The target is a putative phage-associated repressor from Mammaliicoccus.

Target sequence: MVSENKLSEQISLLRTKNGWTQQKLADELQVSKQSISYWETGRKAPKMKKIEEMAKLFNVSVSYILDGKSNSTYNSTAETIAAHLDGELTEDELQKVLEYVDFIKHQSK

Starting antibody Fv, numbered sequentially along each chain: VH: QVQLKQSGPGLVQPSQSLSITCTVSGFSLTNYDVHWVRQSPGKGLEWLGLIDSEGDAEYSPAFISRLSISEDNSKSQVFFKMNSLQADDTAIYFCARLDVIDNSLGMAYWGQGTSVTVSS VL: DIVMTQSQKFMSTTVGDRVSITCKASQNVGNDVAWYQQKPGQSPKLLIYSASSRYTGVPDRFTGSGSGTDFTLTISNMQSEDLADYFCQQLKKYPNYTFGGGTKLEIK

Here is the predicted structure of the unmutated complex.
């Protein structure tokens, strides 16, 4: 589950690790200090465009800002499986891969 | 000096539209959210909606079907329009600035209010 | 939506008294509560933010307390100019920052 606290925690962490005030981050993103306070207290989420700007600004992935981890097994597993399927698959083969992915996910519960 | 001045009609006929302009001075609409709140004898203070510092509006679910909030930053104006007024919409309507104070929130600056009566 | 309940709609008091106005939130709002004073014909005025911090220019006799779901505004040594309506507001859940129903202080 994506926690509302994760996004707000990551924004605050990245800002403070850079030694920046809330006003400094606001200036860099061309938003109000009020917006930064909203994001860091979890009162309001930034728009995806601003998350992308922060990723570039802090030199991190969007995933790192969103959930604090770049190793989400579900998303990473899907990307790894897609990479291994670099060749074309028949529709039947794709269905079997999807069934196997579902089996693994269900088993880990 | 921070100020919010409201204009608009005081008497509205049933099913007509209400339009109020909140003209701000002493601050930029790009730096603060402006909220709309009304006050009636039966329901007290009732939050209606806002326009944020990025120009996006949010509405109370009770009013979303008939309320529109917009702004013109070059004129320092916020526009409030509510359609299909009925008698129970008789109230004093306020615009207010939301302030961040020590990383907390409060509505420190209010317009003077627009008294609206919906006659039968 | 978070419902803010002020169970006392009217409270009778006298100059010099200590008065406590209560407000209960329907869910945990932490310290994200403000208190407002409103006199007839005037706009609300911010008294307390963050549950207990006095806004600029607010006299020391106004004290906010509480956290979570139960909040109190206390006026010590009541003055005649303190006769007004008092409202709590939660500012925890954006965007719908709901208000309590209000408590009117009246002279006995």
């Amino acid at each position: 589950m994506v926690s509302e606290n994760k996004l707000s925690e990551q924004i605050s962490l990245l800002r403070t690790k850079n030694g920046w005030t809330q006003q400094k981050l606001a200036d860099e993103l061309q938003v109000s200090k009020q917006s930064i306070s909203y994001w860091e207290t979890g009162r309001k989420a930034p728009k995806m465009k601003k998350i992308e700007e922060m990723a570039k600004l802090f030199n991190v992935s969007v995933s790192y800002i969103l959930d604090g981890k770049s190793n989400s097994t579900y998303n990473s597993t899907a990307e790894t499986i897609a990479a291994h399927l670099d060749g074309e698959l028949t529709e039947d083969e794709l269905q079997k891969v999807l069934e196997y992915v579902d089996f693994i996910k269900h088993q880990s519960k | 000096q921070v100020q919010l001045k409201q204009s608009g009609p005081g008497l509205v006929q049933p099913s007509q539209s209400l339009s109020i302009t909140c003209t701000v001075s002493g601050f930029s609409l790009t730096n603060y959210d402006v909220h709309w709140v009304r006050q009636s004898p039966g329901k007290g203070l009732e939050w209606l909606g806002l326009i944020d510092s990025e120009g996006d509006a949010e509405y109370s679910p009770a009013f979303i079907s008939r309320l529109s909030i917009s702004e013109d930053n070059s004129k320092s104006q916020v526009f409030f329009k509510m359609n299909s007024l009925q008698a129970d919409d008789t109230a004093i309507y306020f615009c207010a600035r939301l302030d961040v104070i020590d990383n907390s929130l409060g509505m420190a600056y209010w317009g003077q209010g627009t008294s609206v009566t919906v006659s039968s | 939506d978070i419902v803010m309940t002020q169970s006392q709609k009217f409270m009778s008091t006298t100059v010099g008294d200590r008065v406590s106005i209560t407000c209960k939130a329907s869910q945990n709002v932490g310290n994200d509560v403000a208190w407002y004073q409103q006199k007839p014909g005037q706009s609300p005025k911010l008294l307390i933010y963050s549950a207990s911090s006095r806004y600029t220019g607010v006299p020391d006799r106004f004290t906010g307390s509480g956290s979570g779901t139960d909040f109190t505004l206390t006026i010590s040594n009541m003055q005649s100019e303190d006769l007004a309506d008092y409202f709590c507001q939660q500012l925890k859940k954006y965007p719908n920052y709901t208000f309590g129903g209000g408590t009117k202080l009246e002279i006995k």

All structures and binding outcomes described here are computed predictions rather than measurements.

## Mutant 1: VH Asp52Asn

With VH Asp52Asn, the binder is predicted to bind the target about as strongly as the starting design. In CDR-H2, Asp52 forms a salt bridge with target Lys44, whereas the neutral Asn only grazes that lysine. The neighbouring VH Ser53 also loses its hydrogen bond to target Ser35. These interactions appear dispensable here, and the starting design remains the parent.

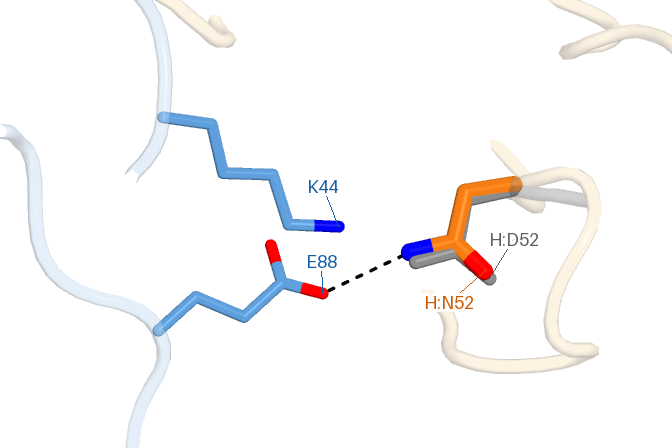
VH Asp52Asn near target Lys44 and Glu88, with the parent laid onto the new pose, the old side chain gray, the new one orange and target residues blue. The close-ups each come from a single predicted structure, whose polar contacts are dashed; some don't hold up in repeat predictions, and the text doesn't count them.

## Mutant 2: VH Asn31His/Asp33Asn

VH Asn31His/Asp33Asn rates as a heavy loss for predicted binding. Both positions lie in CDR-H1. Asn31 only brushes target Ser32 and Gln34, but Asp33 makes a backbone hydrogen bond to target Gln34 and both hydrogen-bonds to and rests against target Tyr38. The mutant cannot be placed reliably on the target. Asp33 is the likelier source of the loss, although the paired replacements cannot be separated.

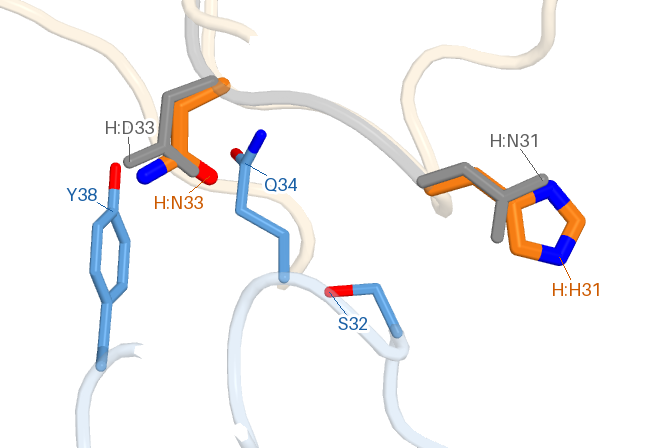
VH Asn31His/Asp33Asn laid onto the parent's pose, with target Ser32, Gln34 and Tyr38.

## Mutant 3: VH Asp33Thr/Val100Leu

The VH Asp33Thr/Val100Leu mutation severely compromises predicted affinity. In the parent, Asp33 engages target Gln34 and Tyr38, while Val100 in CDR-H3 lies against target Gln34 and Ser37. Thr removes a carboxylate and Leu adds bulk, so either could disturb the fit against this target helix. No dependable complex emerges to show the new contacts.

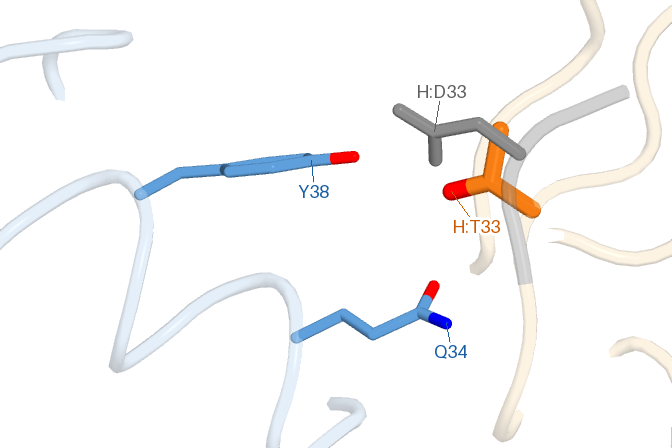
VH Asp33Thr beside target Gln34 and Tyr38.

## Mutant 4: VH Glu54Phe/Asn103Gly

Introduced into the parent, VH Glu54Phe/Asn103Gly impairs modelled binding. In CDR-H2, Phe54 trades the glutamate's salt bridge with target Lys47 for packing against target Val31 and Ser35. In CDR-H3, Gly103 gives up a hydrogen bond to target Ser37 and a backbone hydrogen bond to target Arg43, which it now scarcely reaches. The new packing apparently fails to repay the lost polar contacts, and glycine may also loosen the loop.

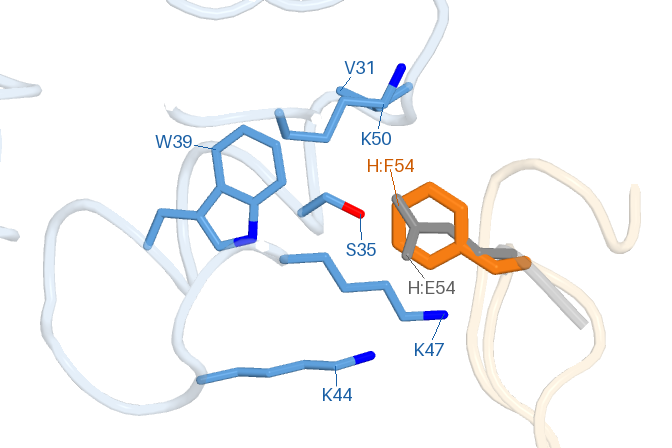
VH Glu54Phe among target Val31, Ser35, Trp39, Lys44, Lys47 and Lys50.

## Mutant 5: VH Asp33Leu

With VH Asp33Leu, the binder is expected to bind far less strongly. The parent's contacts with target Gln34 and Tyr38 give way to an uncertain binding arrangement, and this single replacement ties the loss to position 33. Leu branches much as Asp does, but its side chain cannot accept a hydrogen bond, which suggests that the polar interaction with the tyrosine hydroxyl matters.

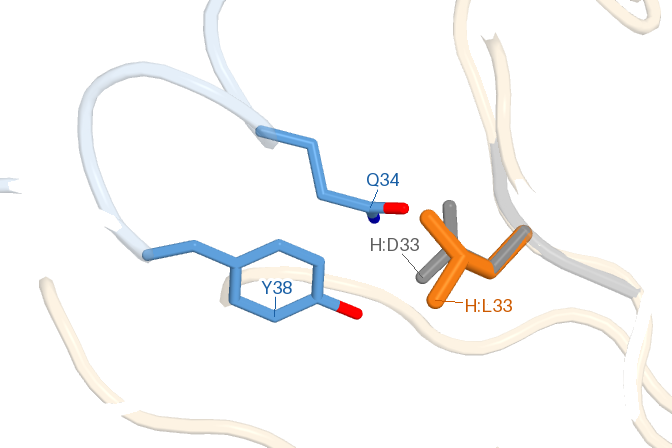
VH Asp33Leu laid onto the parent's pose, with target Gln34 and Tyr38.

## Mutant 6: VH Asp33Gly/Asp99Thr

VH Asp33Gly/Asp99Thr counts as a major setback for predicted binding. Gly removes the side chain that meets target Tyr38, while Thr replaces a CDR-H3 aspartate in only marginal contact with target Gln34. The mutant has no trustworthy bound structure. Losing Asp33 could account for the result, but a contribution from Thr99 is not excluded.

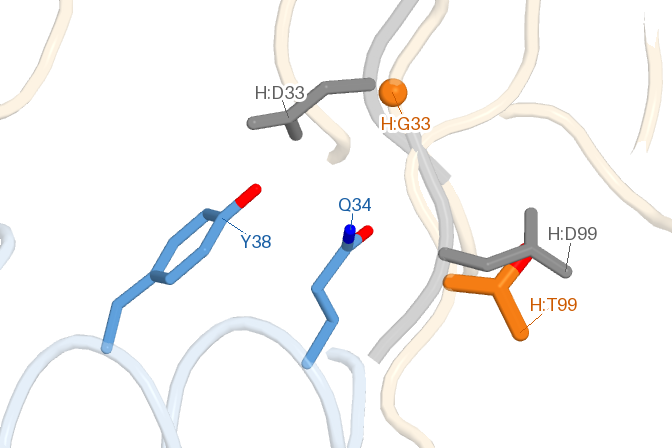
VH Asp33Gly/Asp99Thr near target Gln34 and Tyr38.

## Mutant 7: VH Asn103Asp/Leu105Val

The VH Asn103Asp/Leu105Val mutation boosts predicted affinity. In CDR-H3, residue 103 keeps its backbone hydrogen bond to target Arg43 and exchanges a hydrogen bond to target Ser37 for packing against target Thr41. Leu105 lies against target Tyr38 and Arg43, whereas the smaller Val retains only the arginine contact. Elsewhere, VH Glu54 loses its salt bridge with target Lys47.

The contacts alone do not explain the gain. Added negative charge near the arginine, or an easier fit of the shorter side chain, may contribute. This mutant becomes the parent.

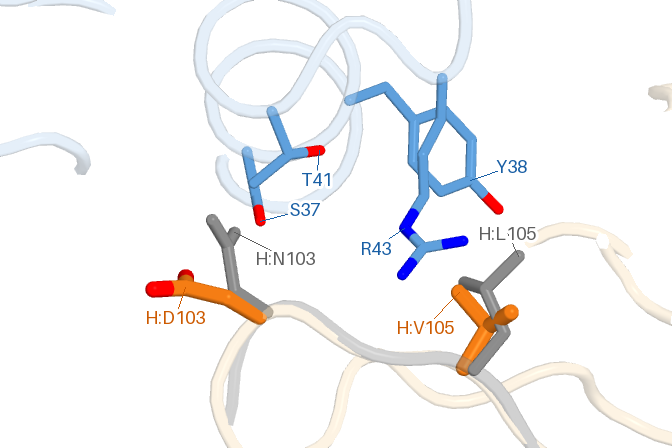
VH Asn103Asp/Leu105Val with target Ser37, Tyr38, Thr41 and Arg43, the earlier binder laid onto the new pose.

## Mutant 8: VH Asp56Asn/VL Asp32Ser

Placed in the parent, VH Asp56Asn/VL Asp32Ser sharply impairs computed binding. The salt bridges from VH Asp56 in CDR-H2 to target Lys47 and from VL Asp32 in CDR-L1 to target Arg43 dwindle to glancing contacts. VH Asp103 also loses its packing against target Thr41 and its backbone hydrogen bond to target Arg43. Charge pairing with this basic loop probably matters, although the share of each replacement is unknown.

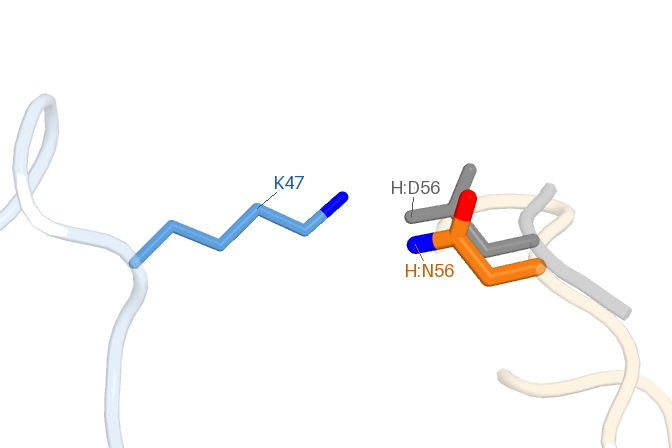
VH Asp56Asn beside target Lys47.

## Mutant 9: VH Tyr32Thr

With VH Tyr32Thr, the binder is predicted to bind less strongly. This CDR-H1 position only skims target Gln34 with either side chain, but VH Val100 loses its contact with target Ser37 in the mutant. The aromatic ring may therefore act indirectly, supporting the loops that meet the target.

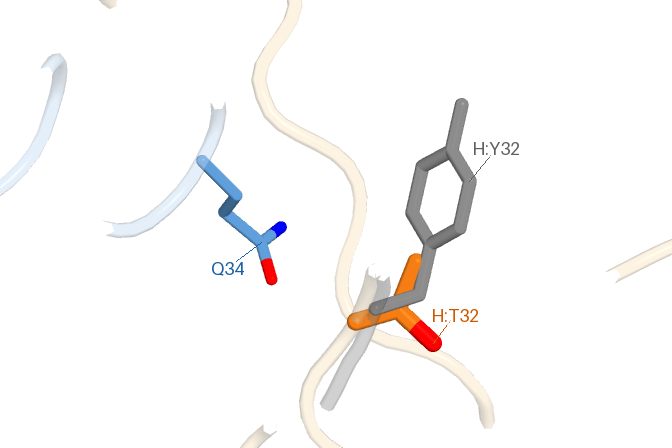
VH Tyr32Thr near target Gln34.

## Mutant 10: VL Asp32Glu

VL Asp32Glu rates as a gain for predicted binding. Both residues form a salt bridge from CDR-L1 to target Arg43, so the kind of contact is unchanged. Glu is one methylene longer and may present the same charge at a better distance or angle. The replacement joins VH Asp103 and Val105 in the new parent.

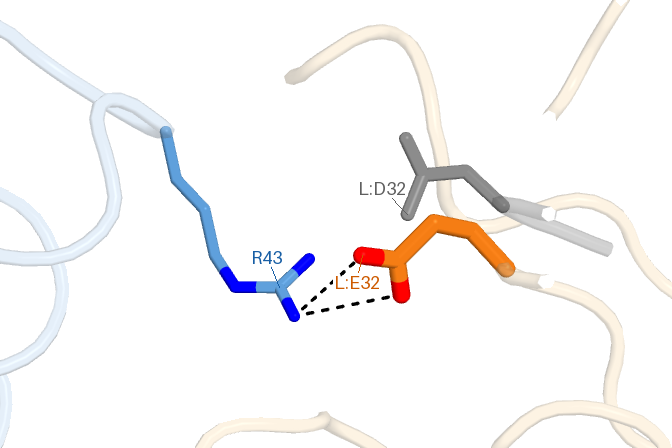
VL Asp32Glu beside target Arg43.

## Mutant 11: VH Asn31Gly/Asp103Asn

The VH Asn31Gly/Asp103Asn mutation leaves predicted affinity about the same. Gly31, like Asn, stays at the fringe of target Ser32 and Gln34. Asn103 preserves the aspartate's packing against target Thr41 and backbone hydrogen bond to target Arg43. A charge at VH 103 thus seems unnecessary, hinting that Val105 matters more in mutant 7, unless the present replacements offset each other. The parent is retained.

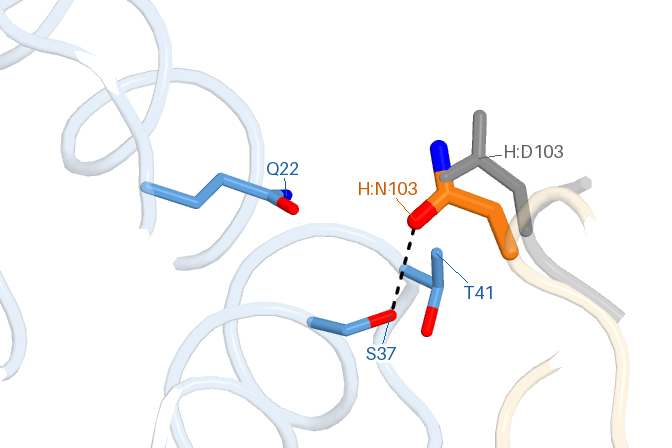
VH Asp103Asn with target Gln22, Ser37 and Thr41.

## Mutant 12: VH Val100Thr

Swapped into the parent, VH Val100Thr weakens modelled binding. Val100 here nestles against target Gln34, Ser37 and Tyr38, whereas Thr keeps only a faint contact with Gln34, and the binder shifts. VH Leu98 loses its backbone hydrogen bond to target Gln34 and its packing against target Tyr38, and VH Asp103 leaves target Thr41.

New contacts of VH Glu54 with target Val31 and VL Tyr94 with target Tyr38 do not appear to compensate. Because Thr resembles Val in shape, the likely cause is a hydroxyl placed where a nonpolar methyl fits better.

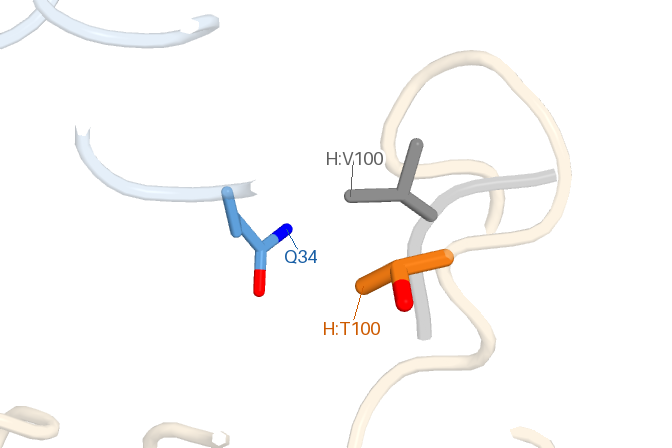
VH Val100Thr near target Gln34, with the parent laid onto the new pose.

## Mutant 13: VH Val100Thr/Ala108Leu

With VH Val100Thr/Ala108Leu, the binder is expected to bind less strongly. Thr100 makes no lasting contact in place of the valine's packing against target Gln34, Ser37 and Tyr38. VH Leu98 also parts from target Tyr38, and VH Asp103 from target Thr41. Position 108 in CDR-H3 has no consistent target contact as Ala or Leu, and the larger residue does not rescue Thr100.

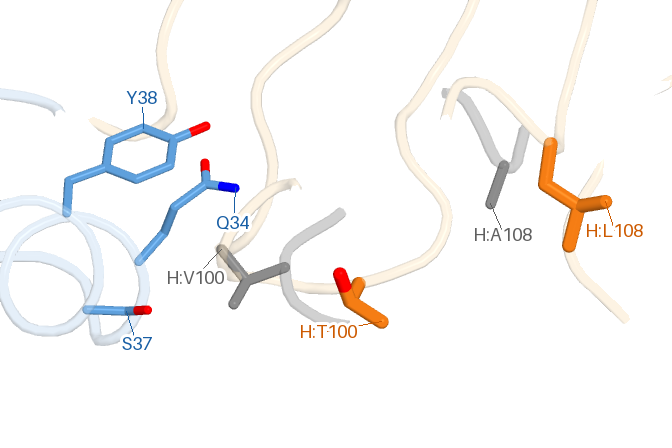
VH Val100Thr/Ala108Leu with target Gln34, Ser37 and Tyr38.

## Mutant 14: VH Asp33Tyr/Leu98Phe

VH Asp33Tyr/Leu98Phe amounts to a large loss for predicted binding. In the parent, Asp33 and the CDR-H3 residue Leu98 each make a backbone hydrogen bond to target Gln34 and sit against target Tyr38. Aromatic rings may overcrowd this shared site, besides displacing the aspartate's hydrogen bond to Tyr38. The mutant's placement is too uncertain to confirm this.

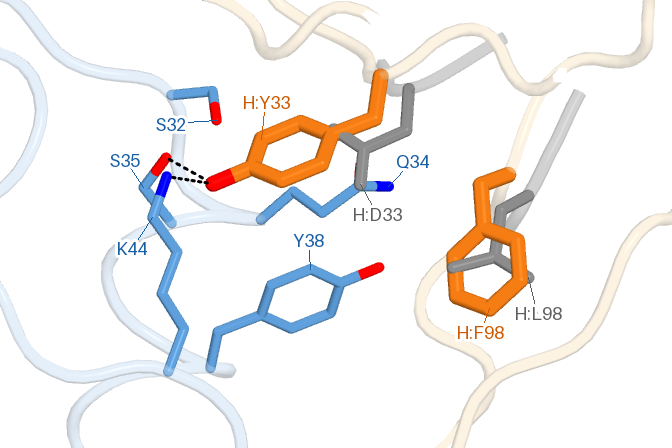
VH Asp33Tyr/Leu98Phe among target Ser32, Gln34, Ser35, Tyr38 and Lys44.

## Mutant 15: VH Asn31Gly

The VH Asn31Gly mutation has little effect on predicted affinity. Contact with target Ser32 and Gln34 is minimal before and after, consistent with a side chain that contributes little. This also supports reading Asp103Asn in mutant 11 as neutral. The parent is unchanged.

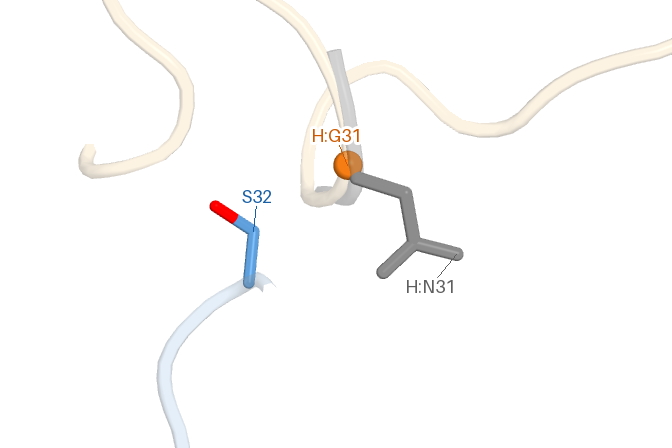
VH Asn31Gly near target Ser32.

## Mutant 16: VH Asp33Ser/VL Tyr94Trp

Introduced into the parent, VH Asp33Ser/VL Tyr94Trp greatly impairs computed binding, and no convincing complex forms. Ser is shorter than Asp and uncharged, so it may fail to maintain the hydrogen bond to target Tyr38. Trp enlarges the CDR-L3 ring that rests against target Lys44. Given the sensitivity of VH 33, the result says little about Trp itself.

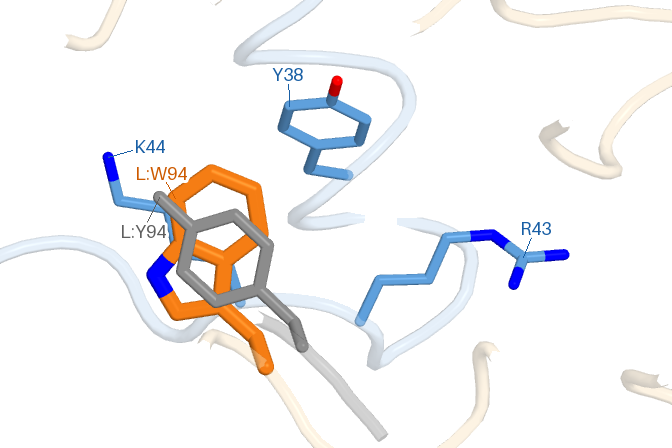
VL Tyr94Trp with target Tyr38, Arg43 and Lys44.

## Mutant 17: VH Asn31Gly/Leu98Met

With VH Asn31Gly/Leu98Met, the binder is predicted to bind more strongly. Gly31 remains peripheral to target Ser32 and Gln34. Met98 keeps the backbone hydrogen bond to target Gln34 but lacks the leucine's packing against target Tyr38. Since Asn31Gly alone is neutral in the same parent, Met98 probably supplies the gain. The contacts do not show why, though its flexible, unbranched side chain may fit the loop more easily. Both replacements are kept.

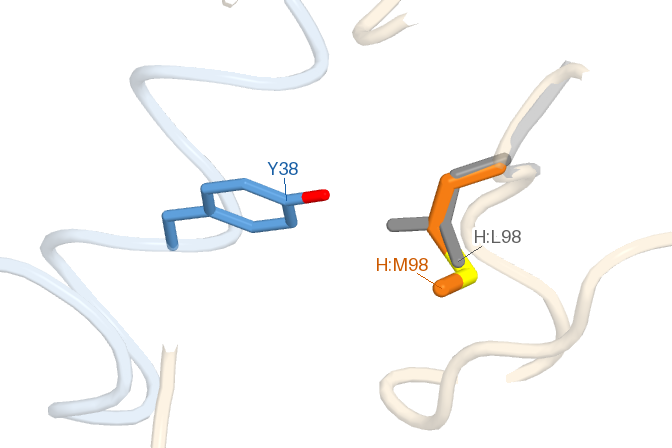
VH Leu98Met beside target Tyr38.

## Final design and target preferences

Mutant 17 is the best design overall, carrying VH Asn31Gly/Leu98Met/Asn103Asp/Leu105Val and VL Asp32Glu. Its predicted binding is far better than that of the starting design, and its interface is modelled with confidence.

Final sequence: VH: QVQLKQSGPGLVQPSQSLSITCTVSGFSLTGYDVHWVRQSPGKGLEWLGLIDSEGDAEYSPAFISRLSISEDNSKSQVFFKMNSLQADDTAIYFCARMDVIDDSVGMAYWGQGTSVTVSS VL: DIVMTQSQKFMSTTVGDRVSITCKASQNVGNEVAWYQQKPGQSPKLLIYSASSRYTGVPDRFTGSGSGTDFTLTISNMQSEDLADYFCQQLKKYPNYTFGGGTKLEIK

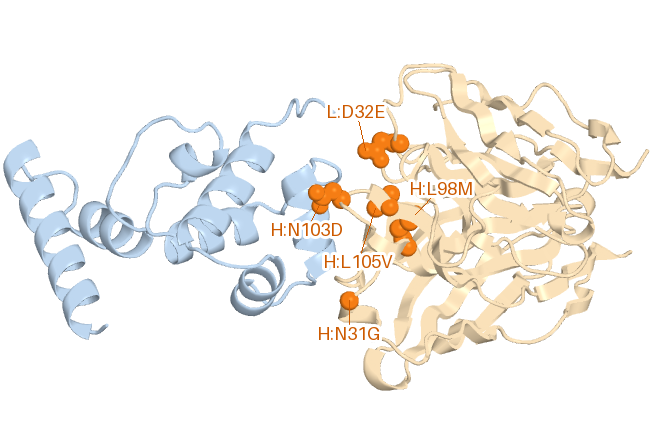
The whole final complex, with the target pale blue, the binder pale orange and side chains that differ from the start as orange spheres.

Against the target helix bearing Gln34, Ser37 and Tyr38, the predictions favor Asp at VH 33 for hydrogen bonding and a small nonpolar Val at VH 100 for packing. They also favor a flexible Met at VH 98 and, probably as loop support, Tyr at VH 32.

Against the target's basic loop, they favor acidic partners. VL Glu32 pairs with target Arg43 and is preferred to Asp, while VH Asp56 and Glu54 pair with target Lys47, the Glu54 bridge being present again in the final complex. VH Val105 and backbone hydrogen bonds from VH 103 and VL Leu91 further hold target Arg43, and VL Tyr94 lies against target Lys44. Not every charge appears necessary, since Asn is tolerated at VH 52 and 103, and VH 31 accepts Gly.

Above all, the predictions argue against replacing VH Asp33: every mutant lacking it fares far worse, although only Leu is tested alone. They also disfavor Thr at VH 32 or 100, the combination VH Glu54Phe/Asn103Gly, and neutralizing VH 56 and VL 32 together.